Engineer: The target is an ADP-ribosylglycohydrolase family protein from Paenibacillus alginolyticus, possibly a single domain: MAWREASNSHVKNGIYGEMCVSAMMAAAAVTADIETIVIAGLTEIPEKSRLAEDIYRIIAWKKETISWEDAIDRIHQQYDEESPLHWCHTNANAMIVALGFLFEINP

The starting binder is a nanobody: EVQLVESGGGQVETGGSLRLSCQASGSRSPILLMAWFRQRPGKEREFVATILDYNGLTTYGSSVKGRFTISRDNAKSTVYLQMNSLKPEDTAVYYCYALEGYSNSWGQGTQVTVSS

Predicted starting complex, target first:
């Protein structure tokens, strides 16, 4: 068993993205409730992490009725601007999965 | 809405292998990811594996990691689930799933039976 302290979280950024996706998919197996699905993903990552902030921002975009296309563009712009500093493809994937669930019900 | 057709299910002995296929058709928007879920007898449906279209990254459920491999072909409209080292507890109906930009779809399922 390999749980680790929060002080090692920078080494595990890619792992948190993968855990977030796995948790969201696990919830999606048994519920269609979007908030439950996204919260399941958030439970697996540090509350004050950059990834958690990004997912909360996507939730805000849904509430502001930002279109799917605009939201994708914003994620891609953020990824392009941060890619050299945060080469965590799994974090970008977690954002895209959360976006997919949040926007799937109604465009 | 995308139509999903699973195939490749069947009966196999413990320790054996099977390969499931799922073909997606009729999509009106980009497919974000495709995934496999399963429902074991008397259990709730559970996540098995997913592959994201963006970069092909895969994620697995803990009970199958290391034994199952999800993949897709060049067309990105077909995904596969290679199931190795099968156990009786892998007996289930396996469902294909696709998440699109504005909808999601479930296949009708394919039965996998692993005999002792």

Where does it sit?

Analyst: On a largely helical surface. Its framework covers target Met25 and Ala29, CDR2 lies against target Asn93, Ile96 and Val97, and CDR3 reaches target Trp68 and the loop around Glu104. Numbering is sequential along each chain, not by antibody convention. All structures and binding effects here are computed estimates, not measurements.

Engineer: Is the binder's Tyr54Trp mutant predicted to bind more strongly?

Analyst: Yes, it appears to. In CDR2, Tyr54 rests on target Ile96, while tryptophan also reaches His76 and Ala92. The broader ring probably covers this patch more fully. This mutant becomes the incumbent, the design on which the next substitution is made and judged.

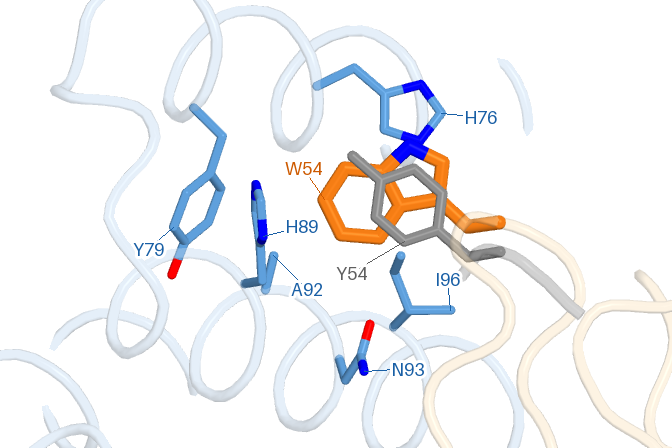
Tyr54Trp near target His76, Ala92 and Ile96, with the old side chain gray, the new one orange and target residues blue. Here and below, any dashes link polar atoms that lie close in one sampled model; a bond that most other predictions lack is treated as absent in the text.

Engineer: Tell me if Thr59Phe compromises binding.

Analyst: Yes, predicted binding is severely compromised. Thr59 in CDR2 lies against target Val21 and Ser22, and the mutant has no reliable placement. A phenyl ring may be too bulky so near that helix.

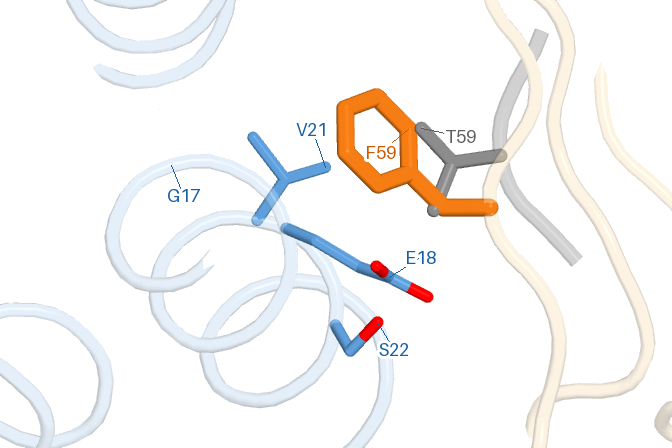
Thr59Phe beside target Glu18, Val21 and Ser22.

Engineer: Would Pro30Leu help or hurt the interaction?

Analyst: Hurt badly, by prediction. Pro30 in CDR1 touches target Trp68, and leucine leaves the binding mode uncertain. The position may need a compact residue.

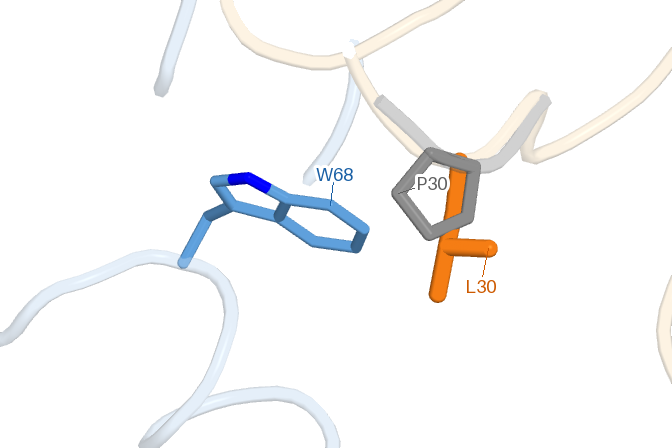
Pro30Leu overlaid on the earlier pose, beside target Trp68.

Engineer: Is binding lower or higher after Trp54Lys?

Analyst: Much lower, as modelled, with no convincing complex. A flexible, charged lysine presumably cannot replace the flat ring against target His76, Ala92 and Ile96.

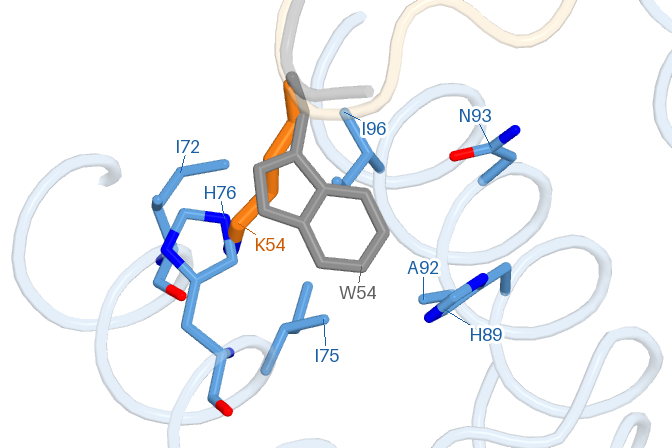
Trp54Lys overlaid on the earlier pose, near target His76, Ala92 and Ile96.

Engineer: Summarise the binding consequence of Tyr102Trp.

Analyst: Reduced predicted binding. Tyr102 in CDR3 hydrogen-bonds to the backbone of target Trp68 and leans on Trp68 and Ile105. Tryptophan, lacking the hydroxyl, only grazes target Glu104. Binder Pro30 and Thr50 also lose contacts, and binder Asn104 loses its hydrogen bond. Tyrosine stays.

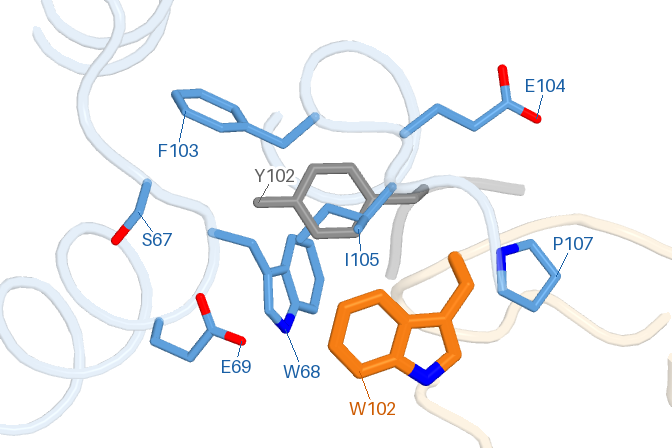
Tyr102Trp among target Trp68, Glu104 and Ile105.

Engineer: Is the Leu57Arg mutant predicted to bind more strongly?

Analyst: No, it appears far weaker. Leu57 in CDR2 meets target Thr90 and Asn93, and the mutant cannot be placed with confidence. A long, charged side chain may not fit there.

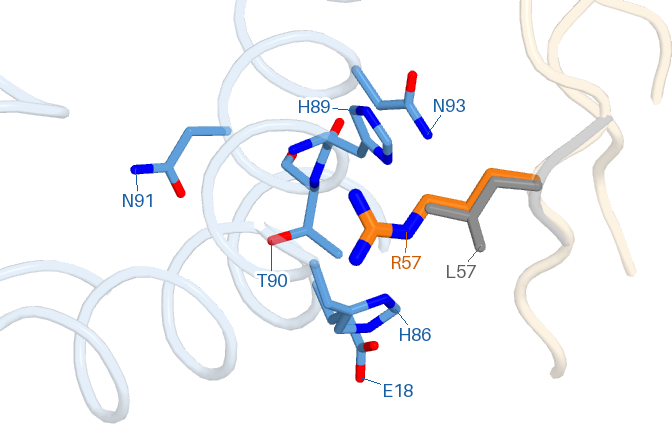
Leu57Arg overlaid on the earlier pose, near target Thr90 and Asn93.

Engineer: Tell me if Leu52Ile compromises binding.

Analyst: No, predicted binding is about the same. Leu52 in CDR2 touches target Asn93 and Val97, and isoleucine keeps only Asn93, apparently at little cost. The incumbent still carries Tyr54Trp alone.

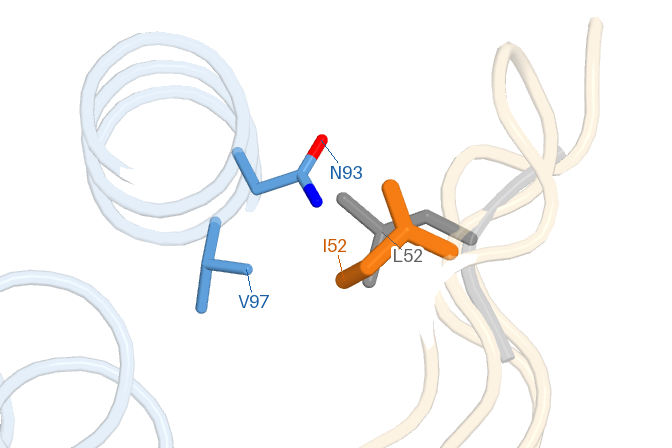
Leu52Ile beside target Asn93 and Val97.

Engineer: Would Leu52Phe + Leu57Ser + Gly101Pro help or hurt?

Analyst: Help, according to the prediction, and all three are carried forward. Phe52 keeps target Asn93 and Val97 and adds the hydrophobic Val21 and Ile96. Ser57 trades leucine's packing for a hydrogen bond to target Asn93. In CDR3, Pro101 settles on target Trp68, which glycine only brushes, and forms a backbone hydrogen bond with target Glu104.

Elsewhere, binder Trp54 gains target His89 and binder Tyr102 gains a hydrogen bond to target Trp68, while binder Leu32, Leu33 and Thr50 lose contacts. Since the substitutions arrive together, none can take the credit alone.

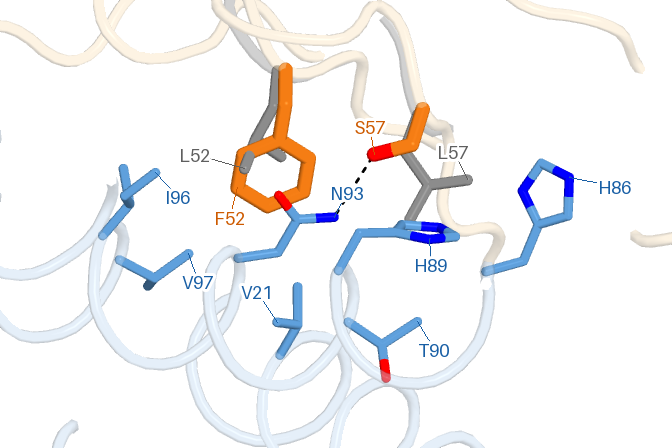
Leu52Phe + Leu57Ser among target Val21, Asn93, Ile96 and Val97.

Engineer: Is binding lower or higher after Tyr102Gly?

Analyst: Higher, as computed. Tyrosine's contacts with target Trp68 go, but the glycine backbone hydrogen-bonds to the backbones of target Gly100 and Phe103. Binder Arg45 also gains a hydrogen bond to the backbone of target Ala29. Glycine's flexibility and lack of a side chain probably let the main chains approach closely. Gly102 joins the incumbent.

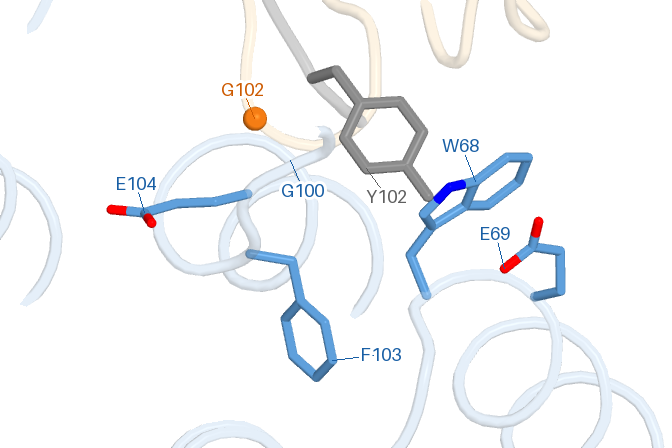
Tyr102Gly near target Trp68, Gly100 and Phe103.

Engineer: Summarise the consequence of Asn55Glu.

Analyst: Reduced binding is expected. Asn55 in CDR2 only skims target His89 and Asn93. Glutamate hydrogen-bonds to His89, but binder Trp54 loses its contact with that histidine, possibly a poor exchange. Asn55 stays.

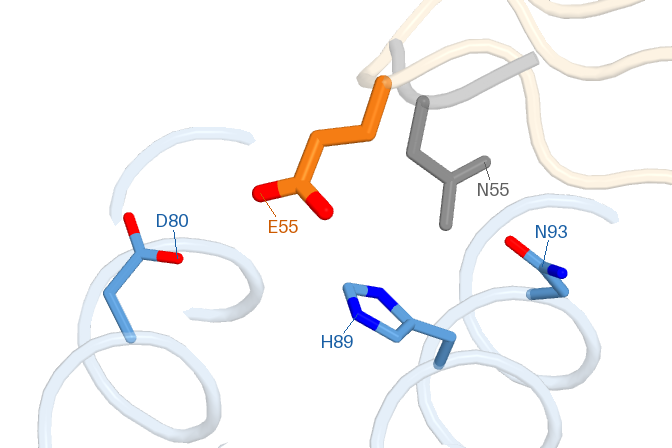
Asn55Glu near target Asp80, His89 and Asn93.

Engineer: Is the Pro30Thr mutant predicted to bind more strongly?

Analyst: Yes, it appears stronger, and it becomes the incumbent. Threonine keeps target Trp68 and adds Ile105, which binder Pro101 now touches too. It is compact like proline, which may be why it fits where leucine does not.

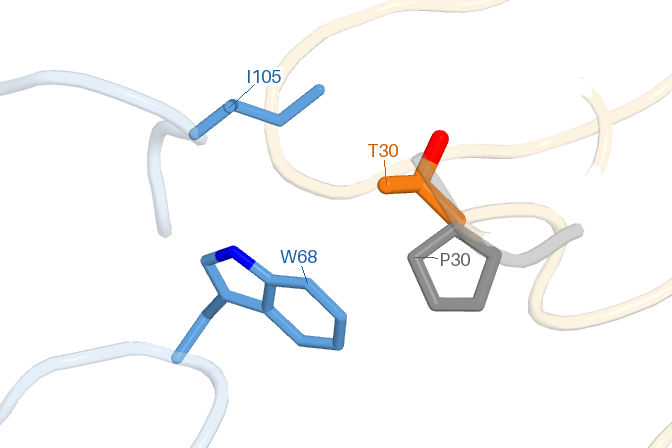
Pro30Thr beside target Trp68 and Ile105.

Engineer: Tell me if Pro101Tyr compromises binding.

Analyst: Yes, predicted binding falls sharply. Pro101 nestles against target Trp68, Leu99 and Ile105, with its backbone now bonded to Ile105. Tyrosine retains only Trp68. Binder Thr30 also loses target Ile105, and binder Gly102 loses its backbone bonds, suggesting that proline's rigid ring holds CDR3 in shape.

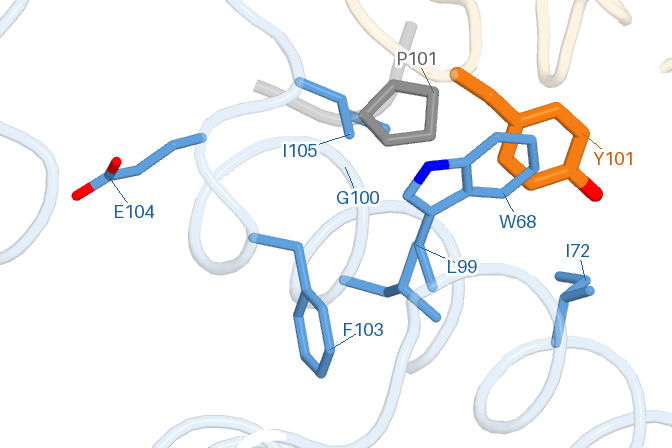
Pro101Tyr among target Trp68, Leu99 and Ile105.

Engineer: Would Thr59Ser help or hurt?

Analyst: Neither, really, in the prediction. Threonine rests on target Val21, whereas serine makes only glancing contact with Glu18, Val21 and Ser22. Binder Leu32 gains target Ile72, and binder Pro101 loses target Leu99. Either small residue seems acceptable, and Thr59 stays.

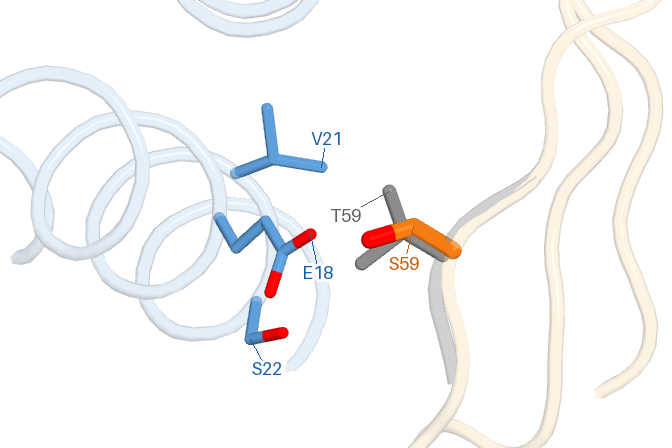
Thr59Ser beside target Glu18, Val21 and Ser22.

Engineer: Is binding lower or higher after Gly102Leu?

Analyst: Far lower by prediction, with no dependable pose. Leucine may obstruct the close backbone pairing with target Gly100 and Phe103.

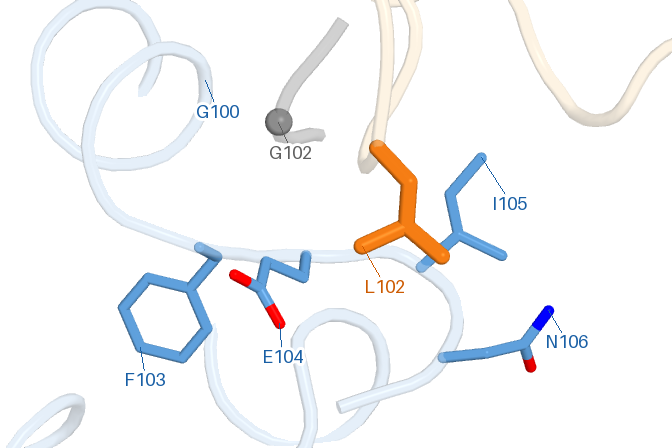
Gly102Leu overlaid on the earlier pose, near target Gly100 and Phe103.

Engineer: Summarise the consequence of Leu33Tyr + Phe52Asn + Asn55Gly.

Analyst: Greatly reduced predicted binding, without a trustworthy complex. In the incumbent, Leu33 of CDR1 touches target Met25, binder Phe52 covers the patch around target Val97, and binder Asn55 hardly reaches target Asn93. Losing the aromatic ring is a plausible cause, but crowding at position 33 or a looser CDR2 could contribute.

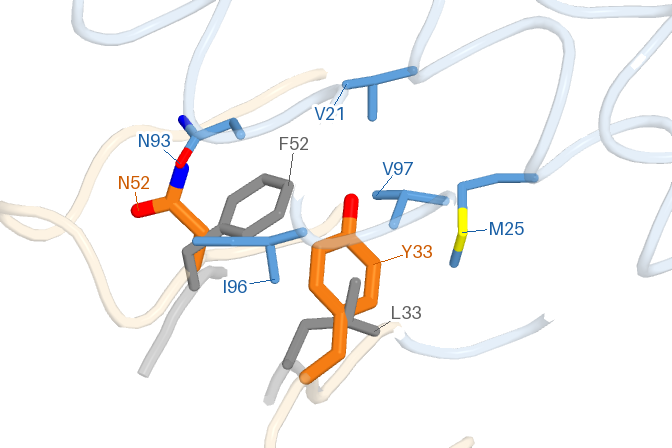
Leu33Tyr + Phe52Asn overlaid on the earlier pose, near target Val21, Met25 and Val97.

Engineer: Is the Gly102Met mutant predicted to bind more strongly?

Analyst: No, it appears much weaker, and its placement is unresolved. Even an unbranched side chain may disrupt the backbone bonds to target Gly100 and Phe103. Tyrosine's earlier tolerance here may reflect its own contacts with target Trp68.

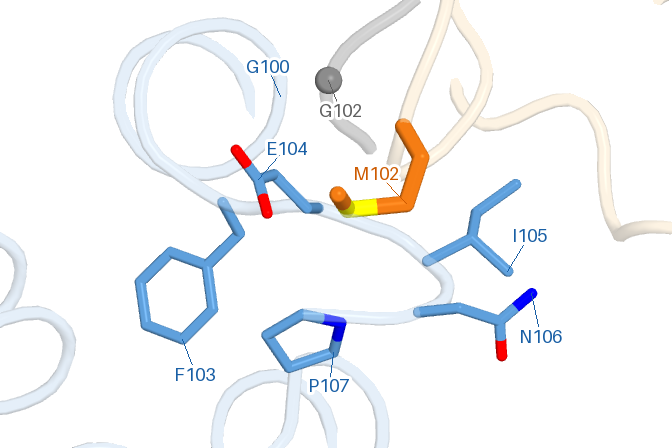
Gly102Met overlaid on the earlier pose, near target Gly100, Phe103 and Ile105.

Engineer: Which design is best overall?

Analyst: The one carrying Pro30Thr + Leu52Phe + Tyr54Trp + Leu57Ser + Gly101Pro + Tyr102Gly. It is predicted to bind far better than the start, with a confidently modelled interface. Its sequence is: EVQLVESGGGQVETGGSLRLSCQASGSRSTILLMAWFRQRPGKEREFVATIFDWNGSTTYGSSVKGRFTISRDNAKSTVYLQMNSLKPEDTAVYYCYALEPGSNSWGQGTQVTVSS

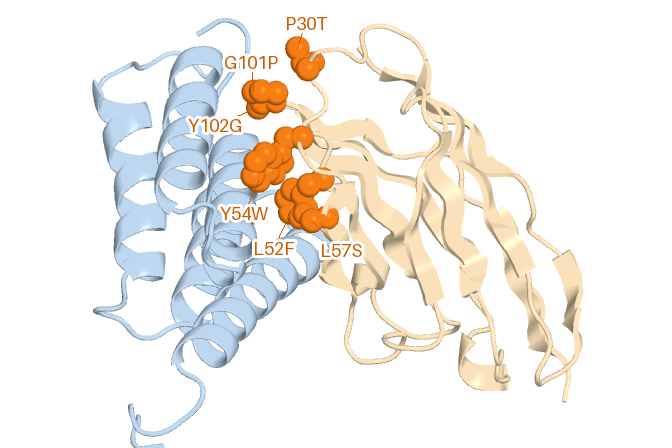
The whole final complex, with the target pale blue, the binder pale orange and side chains that differ from the start as orange spheres.

Engineer: What does this target want from a binder?

Analyst: The predictions favor aromatic cover over the helix bearing target Asn93, Ile96 and Val97. That means tryptophan at binder position 54, alongside Phe52 and a hydrogen-bonding Ser57, although those two are supported only as part of a combination. Binder Leu33, Phe37, Phe47 and Tyr97 surround target Met25, and binder Lys65 forms a salt bridge with target Glu18, but their individual contributions are untested.

Around target Trp68 and Ile105, the predictions favor a compact threonine at binder position 30, proline at 101 and glycine at 102, with CDR3 pairing backbone to backbone with the target. Binder position 59 suits a small threonine or serine. They disfavor the charged residues tried at 54, 55 and 57, leucine at 30, phenylalanine at 59, tyrosine at 101, and tryptophan, leucine or methionine at 102.